The starting design is a nanobody set against shikimate dehydrogenase from Flavobacteriales. All structures and binding outcomes here come from computer prediction, and none has been measured in the lab.

Target sequence: MDTTQTIIGFLNAIKPFLIKTMEQALILGTGGASKAVVFALKKIGIKCLCVSRLPNEQQLNYNQLNELVLKHHLLIVNTTPLGTSPNINECPNIPYQYITEKHLLVDLVYNPEETLFLKKGRKNLAKILNGKSMLIHQAEEAWKIWNS

Starting nanobody: QVQLQESGGGLVQAGGSLRLSCAASGNISNFFVMGWYRQAPGKERELVASISYAGSTDYADSVKGRFTISRDNAKNTVYLQMNSLKPEDTAVYYCAALVIRGLSGSGTRASGNQYWGQGTQVTVSS

This is the structural model for those sequences.
């Protein structure tokens, strides 16, 4: 997968939903997709904090997430495979009770279109976005390159 | 090591003011959020005020309009200006911070990126 196309697809998918107060983001997971998301968000001035089950010195564990953290990280991006079909009853272990209508939750999973992570966000009136929009924007960018 | 040091607590009459400060020291490479919790006897600790590195603030409803949080990023310090104090504001106030330590060079698992101060007593007399 082309990392450049992934970054462009991600940025284009989230831009319509970004607001000025989304200055800091939680990135759930630490793999390759997480690194692409962090790189993309840094380019537009959003400070990222990564969350892992086995964090290094620069990361948080899931059990360190609390009201303070959630109130100041209004963009939350799931880069883990949790909730991907057929394991649709899985989601990242975050304190969903602190999510509000000010939050944007982005799941890179696209099947199902609304994961448990996103359902819990919507229940708390957050804006939600799945990975389908990102995939569409990646395909559009690839099409432009191929026809140029 | 990162350490948080609170100061500014004390005894004050109702209607008075206090200014708390919390200075973060040690090997800090990145700074995300600082805030103040308080805990009155027999009650659970509650988040009172918090501020992000970029300056976004949040307040508990019980203190809105009376308390103001601010920060000096160059000093890694936050301040809580507490005005129009009430007896129900009596509590131990704890500074909390979310920071990323500077590189240790070890590559070992970090013990955490969240830190707490020892607490400072605020007592508001009627």
């Amino acid at each position: 997968m082309d990392t450049t196309q992934t970054i462009i697809g991600f940025l284009n998918a989230i831009k319509p939903f970004l607001i000025k107060t989304m200055e800091q983001a939680l990135i759930l997971g630490t793999g390759g997709a997480s690194k692409a998301v962090v790189f993309a968000l840094k380019k537009i001035g959003i400070k990222c904090l990564c969350v892992s089950r086995l964090p290094n010195e620069q990361q948080l564990n899931y059990n360190q997430l609390n009201e303070l953290v959630l109130k100041h990280h209004l963009l939350i991006v799931n880069t883990t495979p949790l909730g991907t079909s057929p394991n649709i009853n899985e989601c990242p272990n975050i304190p969903y009770q602190y999510i509000t209508e000010k939050h944007l939750l982005v799941d890179l999973v696209y099947n199902p279109e609304e994961t448990l992570f996103l359902k819990k966000g919507r229940k708390n009136l957050a804006k939600i976005l799945n990975g389908k929009s990102m995939l569409i924007h990646q395909a559009e960018e690839a099409w432009k390159i191929w026809n140029s | 090591q990162v350490q948080l040091q609170e100061s500014g607590g004390g005894l004050v009459q109702a209607g008075g003011s206090l200014r708390l400060s919390c200075a973060a020291s040690g090997n800090i490479s990145n700074f995300f959020v600082m805030g103040w919790y308080r805990q009155a006897p027999g009650k659970e600790r509650e988040l009172v005020a918090s501020i992000s590195y970029a300056g976004s603030t949040d307040y508990a409803d019980s203190v809105k309009g009376r308390f103001t949080i601010s920060r000096d990023n160059a000093k890694n310090t936050v301040y809580l200006q507490m005005n129009s104090l009430k007896p129900e504001d009596t509590a131990v106030y704890y500074c909390a911070a979310l920071v990323i330590r500077g590189l240790s060079g070890s590559g070992t698992r970090a013990s955490g990126n969240q830190y707490w101060g020892q607490g400072t007593q605020v007592t508001v007399s009627s």

Residues are numbered sequentially along each chain, not by an antibody scheme. The binder's CDR2 lies against target Glu23, Lys71 and His72, while Val33 in CDR1 and framework Leu47 rest on target Leu68. In CDR3, Leu98 meets a hydrophobic patch formed by target Leu49, Leu60 and Val69. Every change is made in the binder, starting from the best version so far, the working design.

## Step 1: Along CDR3

What does Ala110Asp + Ser111Arg + Gln114Ile do? Ala110 grazes target Pro55 and Asn56, Ser111 has no lasting contact, and Gln114 hydrogen-bonds to the backbone of target Gln64.

Predicted affinity is higher, and this becomes the working design. Ile114 packs against Gln64, while Asp110 and Arg111 only brush the target. Binder Ile100 gains contact with target Leu49, and Ala54 loosens from target Glu23. Added nonpolar packing may explain the gain, though no change is tested alone.

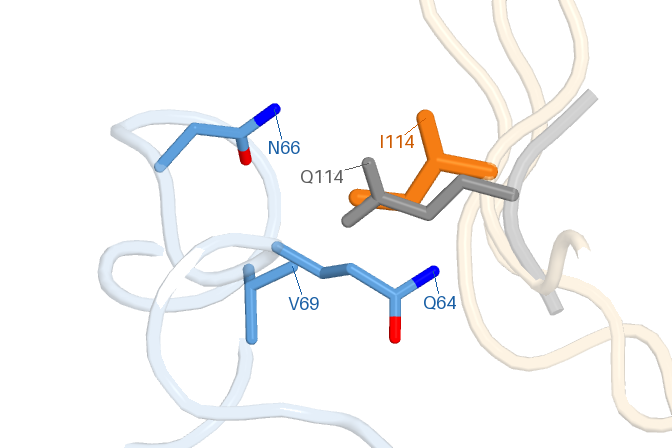
Gln114Ile, with the old side chain in gray, the new in orange, and target Gln64, Asn66 and Val69 in blue. Only one of the repeated predictions is pictured each time, with dashes for its possible hydrogen bonds; only those that persist from model to model count as bonds in the text.

## Step 2: CDR1 and CDR3

How does Val33Ile + Ser106Pro + Asn113Thr fare? Val33 sits on target Leu68 and His72, Asn113 lies against target Leu60, and Ser106 is free.

Predicted affinity is much lower, and the design is dropped. No reliable pose emerges, leaving no new contacts to read. Proline could constrain CDR3 awkwardly, but that is a guess.

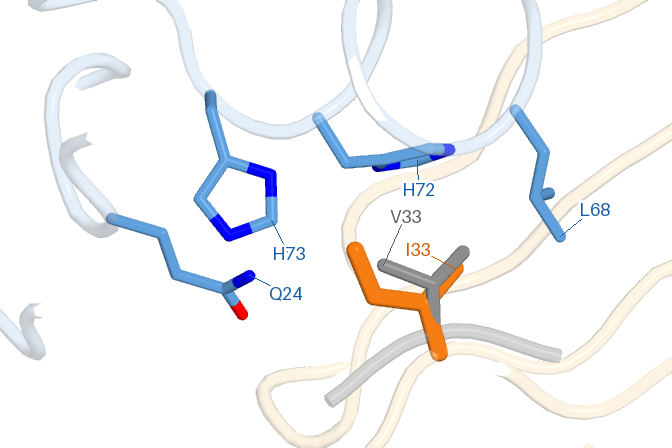
Val33Ile laid onto the earlier pose, near target Leu68 and His72.

## Step 3: A charged pair

What follows from Asp58Asn + Ala96Gly + Arg111Leu? Asp58 in CDR2 forms a salt bridge with target Lys71. In CDR3, Ala96 skims target Leu68 and Arg111 skims target Gln64.

The working design stays, as predicted affinity is far lower. The variant cannot be placed with confidence. Asparagine cannot form the salt bridge, but the other two changes could just as well be responsible.

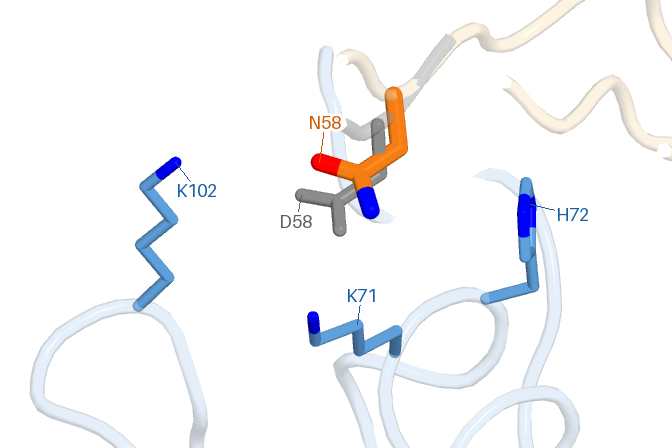
Asp58Asn beside target Lys71 and His72.

## Step 4: Beside Glu23

Does Met34Leu + Ser52Glu + Gly112Ala help? Ser52 in CDR2 hydrogen-bonds to target Glu23 and touches His72. Met34 and Gly112 only graze target Leu68 and Gln64, respectively.

No, predicted affinity is much lower, and the pose is uncertain. Glutamate at 52 would bring extra bulk and a like charge next to Glu23, a plausible cost.

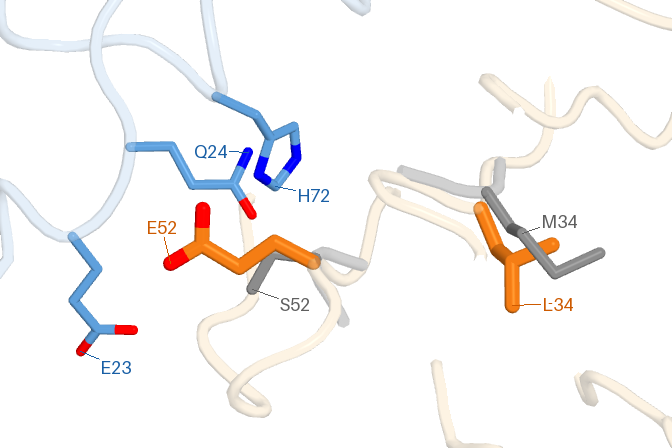
Ser52Glu + Met34Leu, with target Glu23, Gln24 and His72.

## Step 5: Side-chain branching

What about Ser52Thr + Ile100Leu + Thr108Pro? Ser52 bonds to target Glu23, Ile100 rests on target Leu49 and Gln58, and Thr108 brushes target Glu57.

These changes leave predicted affinity far lower, with no dependable pose. The first two preserve chemistry but alter shape, which may matter in a snug site. The proline might also distort CDR3.

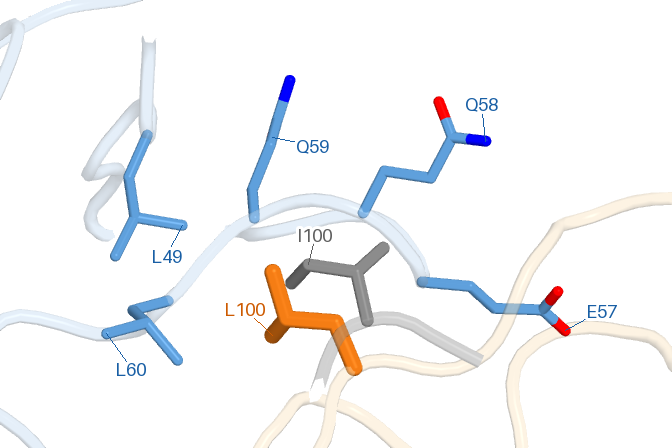
Ile100Leu near target Leu49, Gln58 and Leu60.

## Step 6: All three loops

Where does Gly35Leu + Ala54Tyr + Ile100Ser lead? Gly35 and Ala54 lie at the fringes of target Leu68 and Glu23, and Ile100 covers target Leu49 and Gln58.

It leads to much lower predicted affinity and no settled placement. Serine would give up hydrophobic contact with Leu49, while the two larger residues may crowd the interface.

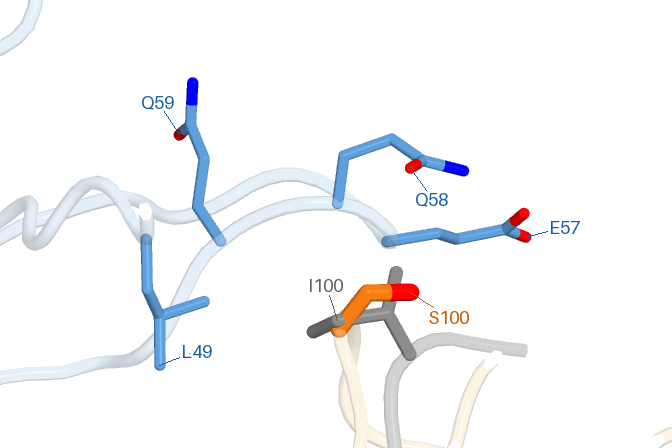
Ile100Ser laid onto the earlier pose, near target Leu49 and Gln58.

## Step 7: The hydrophobic patch

Is Ser50Leu + Leu98Phe + Thr108Ala an improvement? Ser50 in CDR2 hydrogen-bonds to target His72, Leu98 sits on target Leu49, Leu60 and Val69, and Thr108 grazes target Glu57.

Predicted affinity is far lower, and the model finds no convincing pose. One possible reason is that leucine at 50 lacks the hydroxyl that pairs with His72.

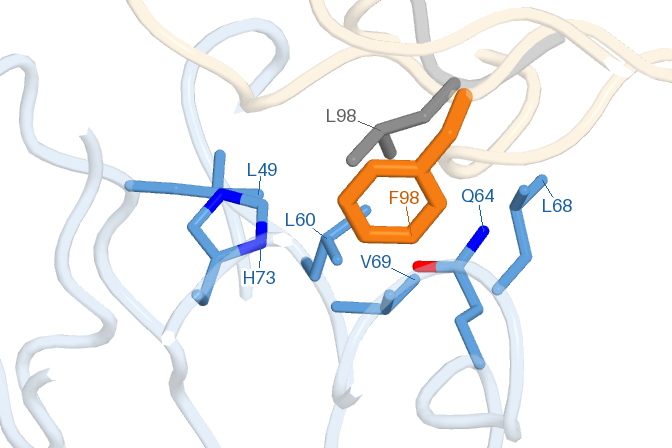
Leu98Phe laid onto the earlier pose, among target Leu49, Leu60 and Val69.

## Step 8: Nonpolar sizes

What happens with Phe32Leu + Leu98Trp + Ile100Val? Phe32 in CDR1 lies along target Lys47, Cys48 and Leu49. Leu98 and Ile100 also touch Leu49, from CDR3.

Predicted affinity is lower, so the working design stands. The pose shifts, with Trp98 keeping the hydrophobic patch and bonding to the backbone of target Gln64. Leu32 loses steady contact, and Val100 only skims target Leu60. The salt bridge to target Lys71 breaks, and binder Lys64 nears the like charge of target Lys102. These costs seem to outweigh new contacts from binder Tyr37 and Ile114.

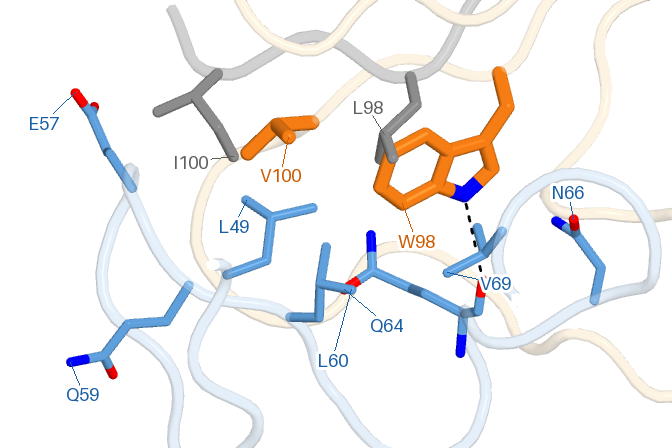
Leu98Trp + Ile100Val, with target Leu49, Leu60, Gln64 and Val69.

## Step 9: Bulk and charge

How does the target take Ser52Ile + Arg101Tyr + Asp110Arg? Ser52 contacts target Glu23 and His72, while Arg101 and Asp110 lightly touch target Gln58 and Glu57.

Predicted affinity comes out much lower, without a trustworthy pose. Isoleucine cannot hydrogen-bond to Glu23 and may be too large here, although the CDR3 changes cloud that reading.

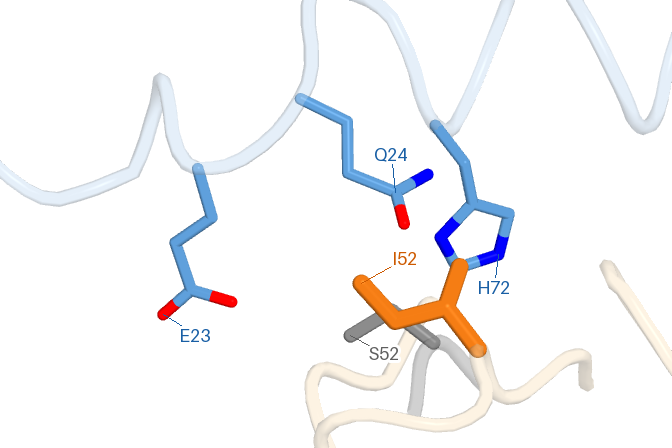
Ser52Ile beside target Glu23 and His72.

## Step 10: Positions 56, 112 and 114

What comes of Ser56Trp + Gly112Glu + Ile114Ser? Ser56 in CDR2 hydrogen-bonds to target Glu23. Gly112 brushes target Gln64, and Ile114 packs against it.

The result is far lower predicted affinity and an unresolved pose. Losing both the hydroxyl at 56 and the nonpolar side chain at 114 may weaken two separate contacts.

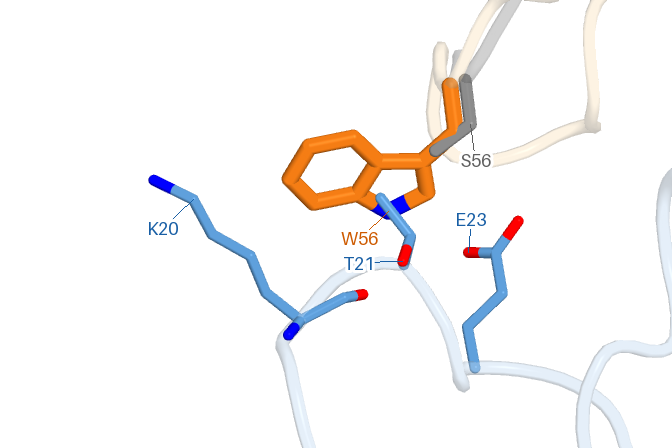
Ser56Trp near target Lys20, Thr21 and Glu23.

## Step 11: Glutamine again

What is the effect of Val33Leu + Thr108Ser + Ile114Gln? Val33 touches target Leu68 and His72, Thr108 grazes target Glu57, and Ile114 lies on target Gln64.

Predicted affinity is much lower, with no clear placement. The starting design holds a pose with Gln114, so leucine's different shape at 33 is a suspect, though an unproven one.

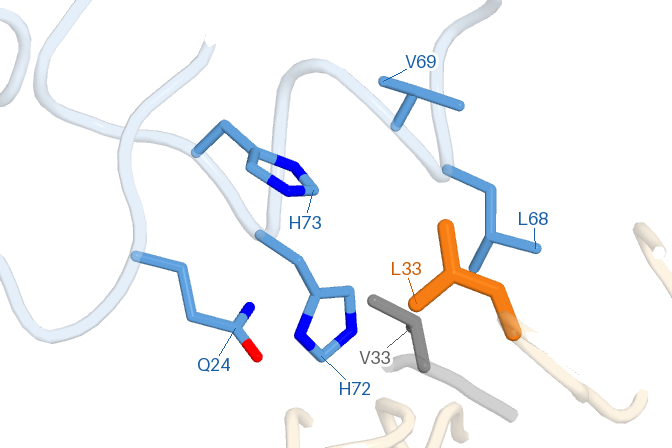
Val33Leu near target Leu68 and His72.

## Step 12: Within CDR2

Can Ser50Glu + Ile51Leu + Ser56Leu serve here? Ser50 and Ser56 hydrogen-bond to target His72 and Glu23, respectively, and Ile51 just reaches His72.

Predicted affinity is far lower, and the pose is unreliable. Two small hydroxyl-bearing residues go at once, which probably disrupts this polar edge.

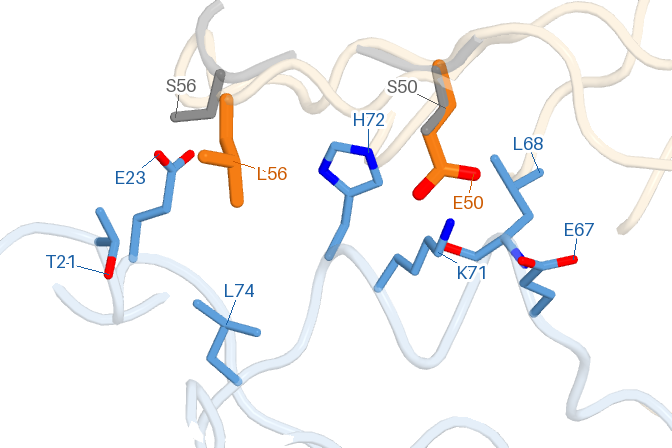
Ser50Glu + Ser56Leu laid onto the earlier pose, with target Glu23, Lys71 and His72.

## Step 13: Glycine and proline

What does Phe31Tyr + Val33Gly + Ser52Pro bring? Phe31 has no regular partner, Val33 rests on target Leu68 and His72, and Ser52 bonds to target Glu23.

It brings much lower predicted affinity and no firm pose. Glycine would leave a gap over Leu68, and proline cannot donate a hydrogen bond. Either could contribute.

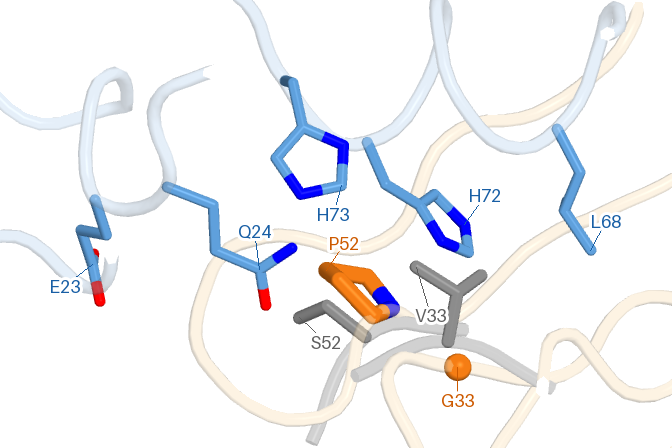
Ser52Pro + Val33Gly, with target Glu23, Leu68 and His72.

## Step 14: CDR2 and mid-CDR3

How does Ser56Thr + Gly107Phe + Thr108Ser turn out? Ser56 bonds to target Glu23, Gly107 makes no steady contact, and Thr108 skims target Glu57.

Predicted affinity is much higher, making this the working design. Thr56 keeps the hydrogen bond, Phe107 packs against target Asn56 and Glu57, and Ser108 is free. Binder Asn30 and Phe31 bond to target Lys47, and Arg109 to the backbone of target Pro55, though Ile100 leaves target Leu49. The ring may help anchor CDR3, but the three changes share the credit.

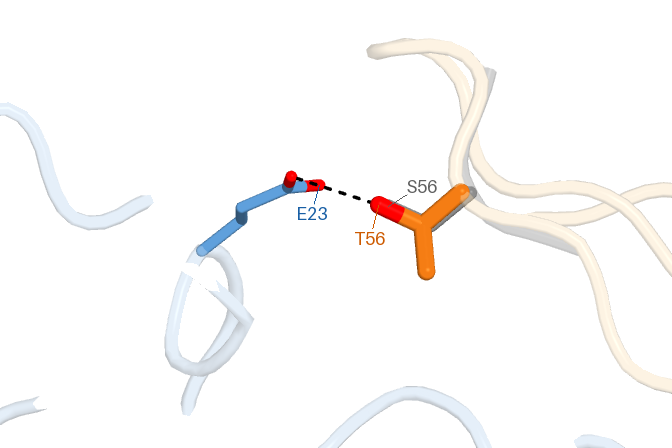
Ser56Thr beside target Glu23.

## Step 15: Aromatic rings

Does Asn30Tyr + Phe32Tyr + Phe107Leu add anything? Asn30 bonds to target Lys47, Phe32 covers target Lys47 through Leu49, and Phe107 rests on target Asn56 and Glu57.

Predicted affinity is far lower, and no credible pose appears. The tyrosines may crowd the strand around Lys47, or leucine may be a poor substitute for the flat ring at 107.

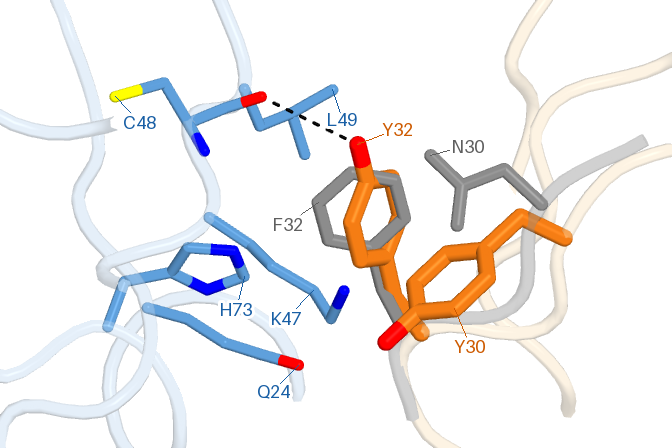
Phe32Tyr + Asn30Tyr along target Lys47, Cys48 and Leu49.

## Step 16: Hydroxyl side chains

What about Ser52Thr + Phe107Ser + Arg109Ser? Ser52 touches target Glu23 and His72, Phe107 lies on target Asn56 and Glu57, and Arg109 packs against and bonds to target Pro55.

Again predicted affinity is much lower, with the pose in doubt. Serine would offer little packing at 107, and threonine at 52, present in step 5 too, may fit poorly.

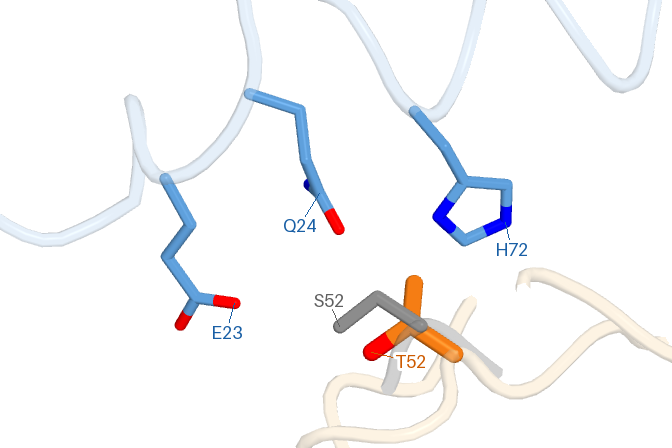
Ser52Thr near target Glu23 and His72.

## Step 17: Facing His72

Where does Ser50Arg + Tyr53Leu + Ile114Thr leave things? Ser50 bonds to target His72, Tyr53 grazes target Gln24, and Ile114 sits on target Gln64.

The working design remains, since predicted affinity is far lower and the variant finds no stable placement. Arginine, like leucine and glutamate before it, may be too large at 50.

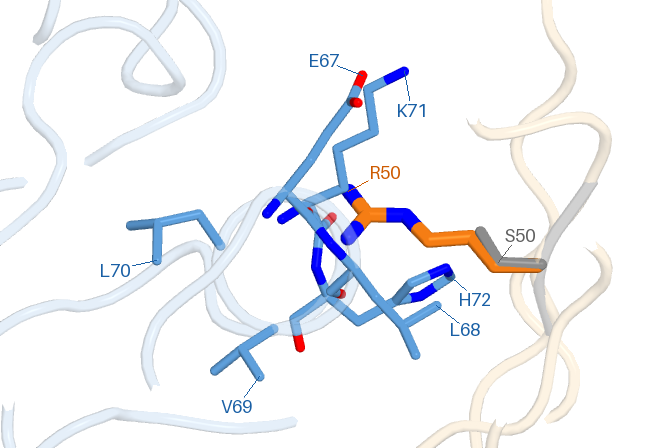
Ser50Arg laid onto the earlier pose, near target Lys71 and His72.

## Step 18: Positions 33, 58 and 109

What happens with Val33Ile + Asp58Asn + Arg109Ala? Val33 touches target Leu68 and His72, Asp58 pairs with target Lys71, and Arg109 holds target Pro55.

Predicted affinity is higher, and this becomes the working design. The pose shifts. Ile33 keeps both partners, Asn58 hydrogen-bonds to His72, and Ala109 nestles against target Val38, Cys48 and Cys50. Binder Gly105 and Ser106 reach target Lys42 and Phe39, while CDR1 loses its hydrogen bonds to target Lys47. The small alanine may let CDR3 settle closer. Val33Ile and Asp58Asn also appear in steps 2 and 3, so their effect evidently depends on the surrounding sequence.

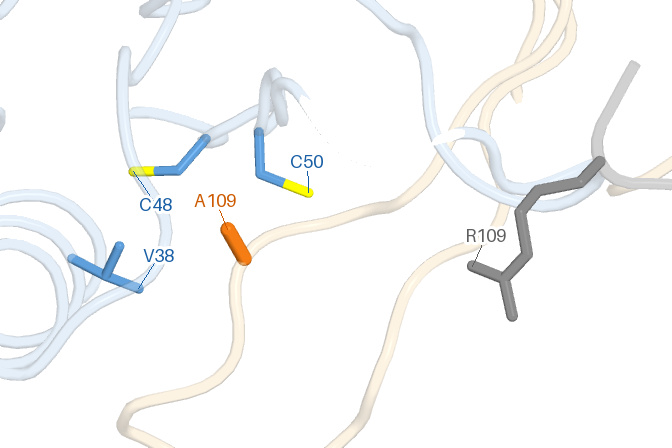
Arg109Ala, with the old binder laid onto the new pose, beside target Val38, Cys48 and Cys50.

## What the target wants

The best design overall carries the changes from steps 1, 14 and 18. Its predicted affinity is much higher than the starting design's, and its modelled interface is confident.

Final nanobody: QVQLQESGGGLVQAGGSLRLSCAASGNISNFFIMGWYRQAPGKERELVASISYAGTTNYADSVKGRFTISRDNAKNTVYLQMNSLKPEDTAVYYCAALVIRGLSGSFSADRGNIYWGQGTQVTVSS

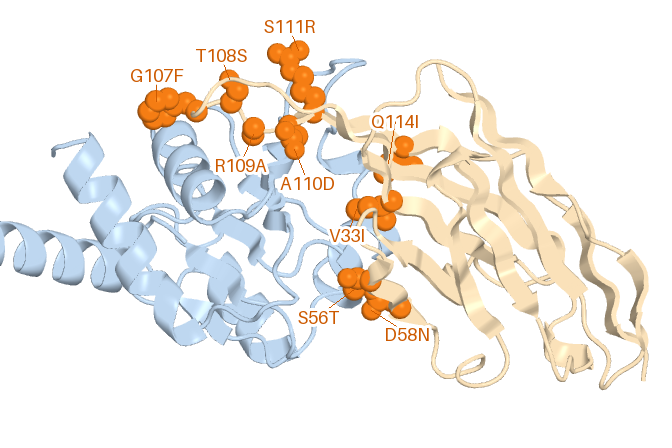
The final complex, with the target in pale blue, the binder in pale orange, and side chains that differ from the start as orange spheres.

The predictions favor nonpolar cover for the target's leucines: binder Ile33, Tyr37 and Leu47 on Leu68, and binder Leu98, Ile100 and Ile114 across Leu49 and Leu60. Target His72 takes hydrogen bonds from compact polar residues, binder Ser50 and Asn58.

They also favor a close-lying CDR3, with an aromatic residue at 107, now against target Lys35 and Phe39, and a small one at 109. The loop's backbone bonds to target Lys42, Cys48, Cys50 and Leu60, so its shape probably matters as much as its side chains.

Although changes always come in groups, the predictions argue against replacing binder Ser50 or Ser52, putting large residues at 56, shrinking the side chains at 100 or 107, and adding proline to CDR3.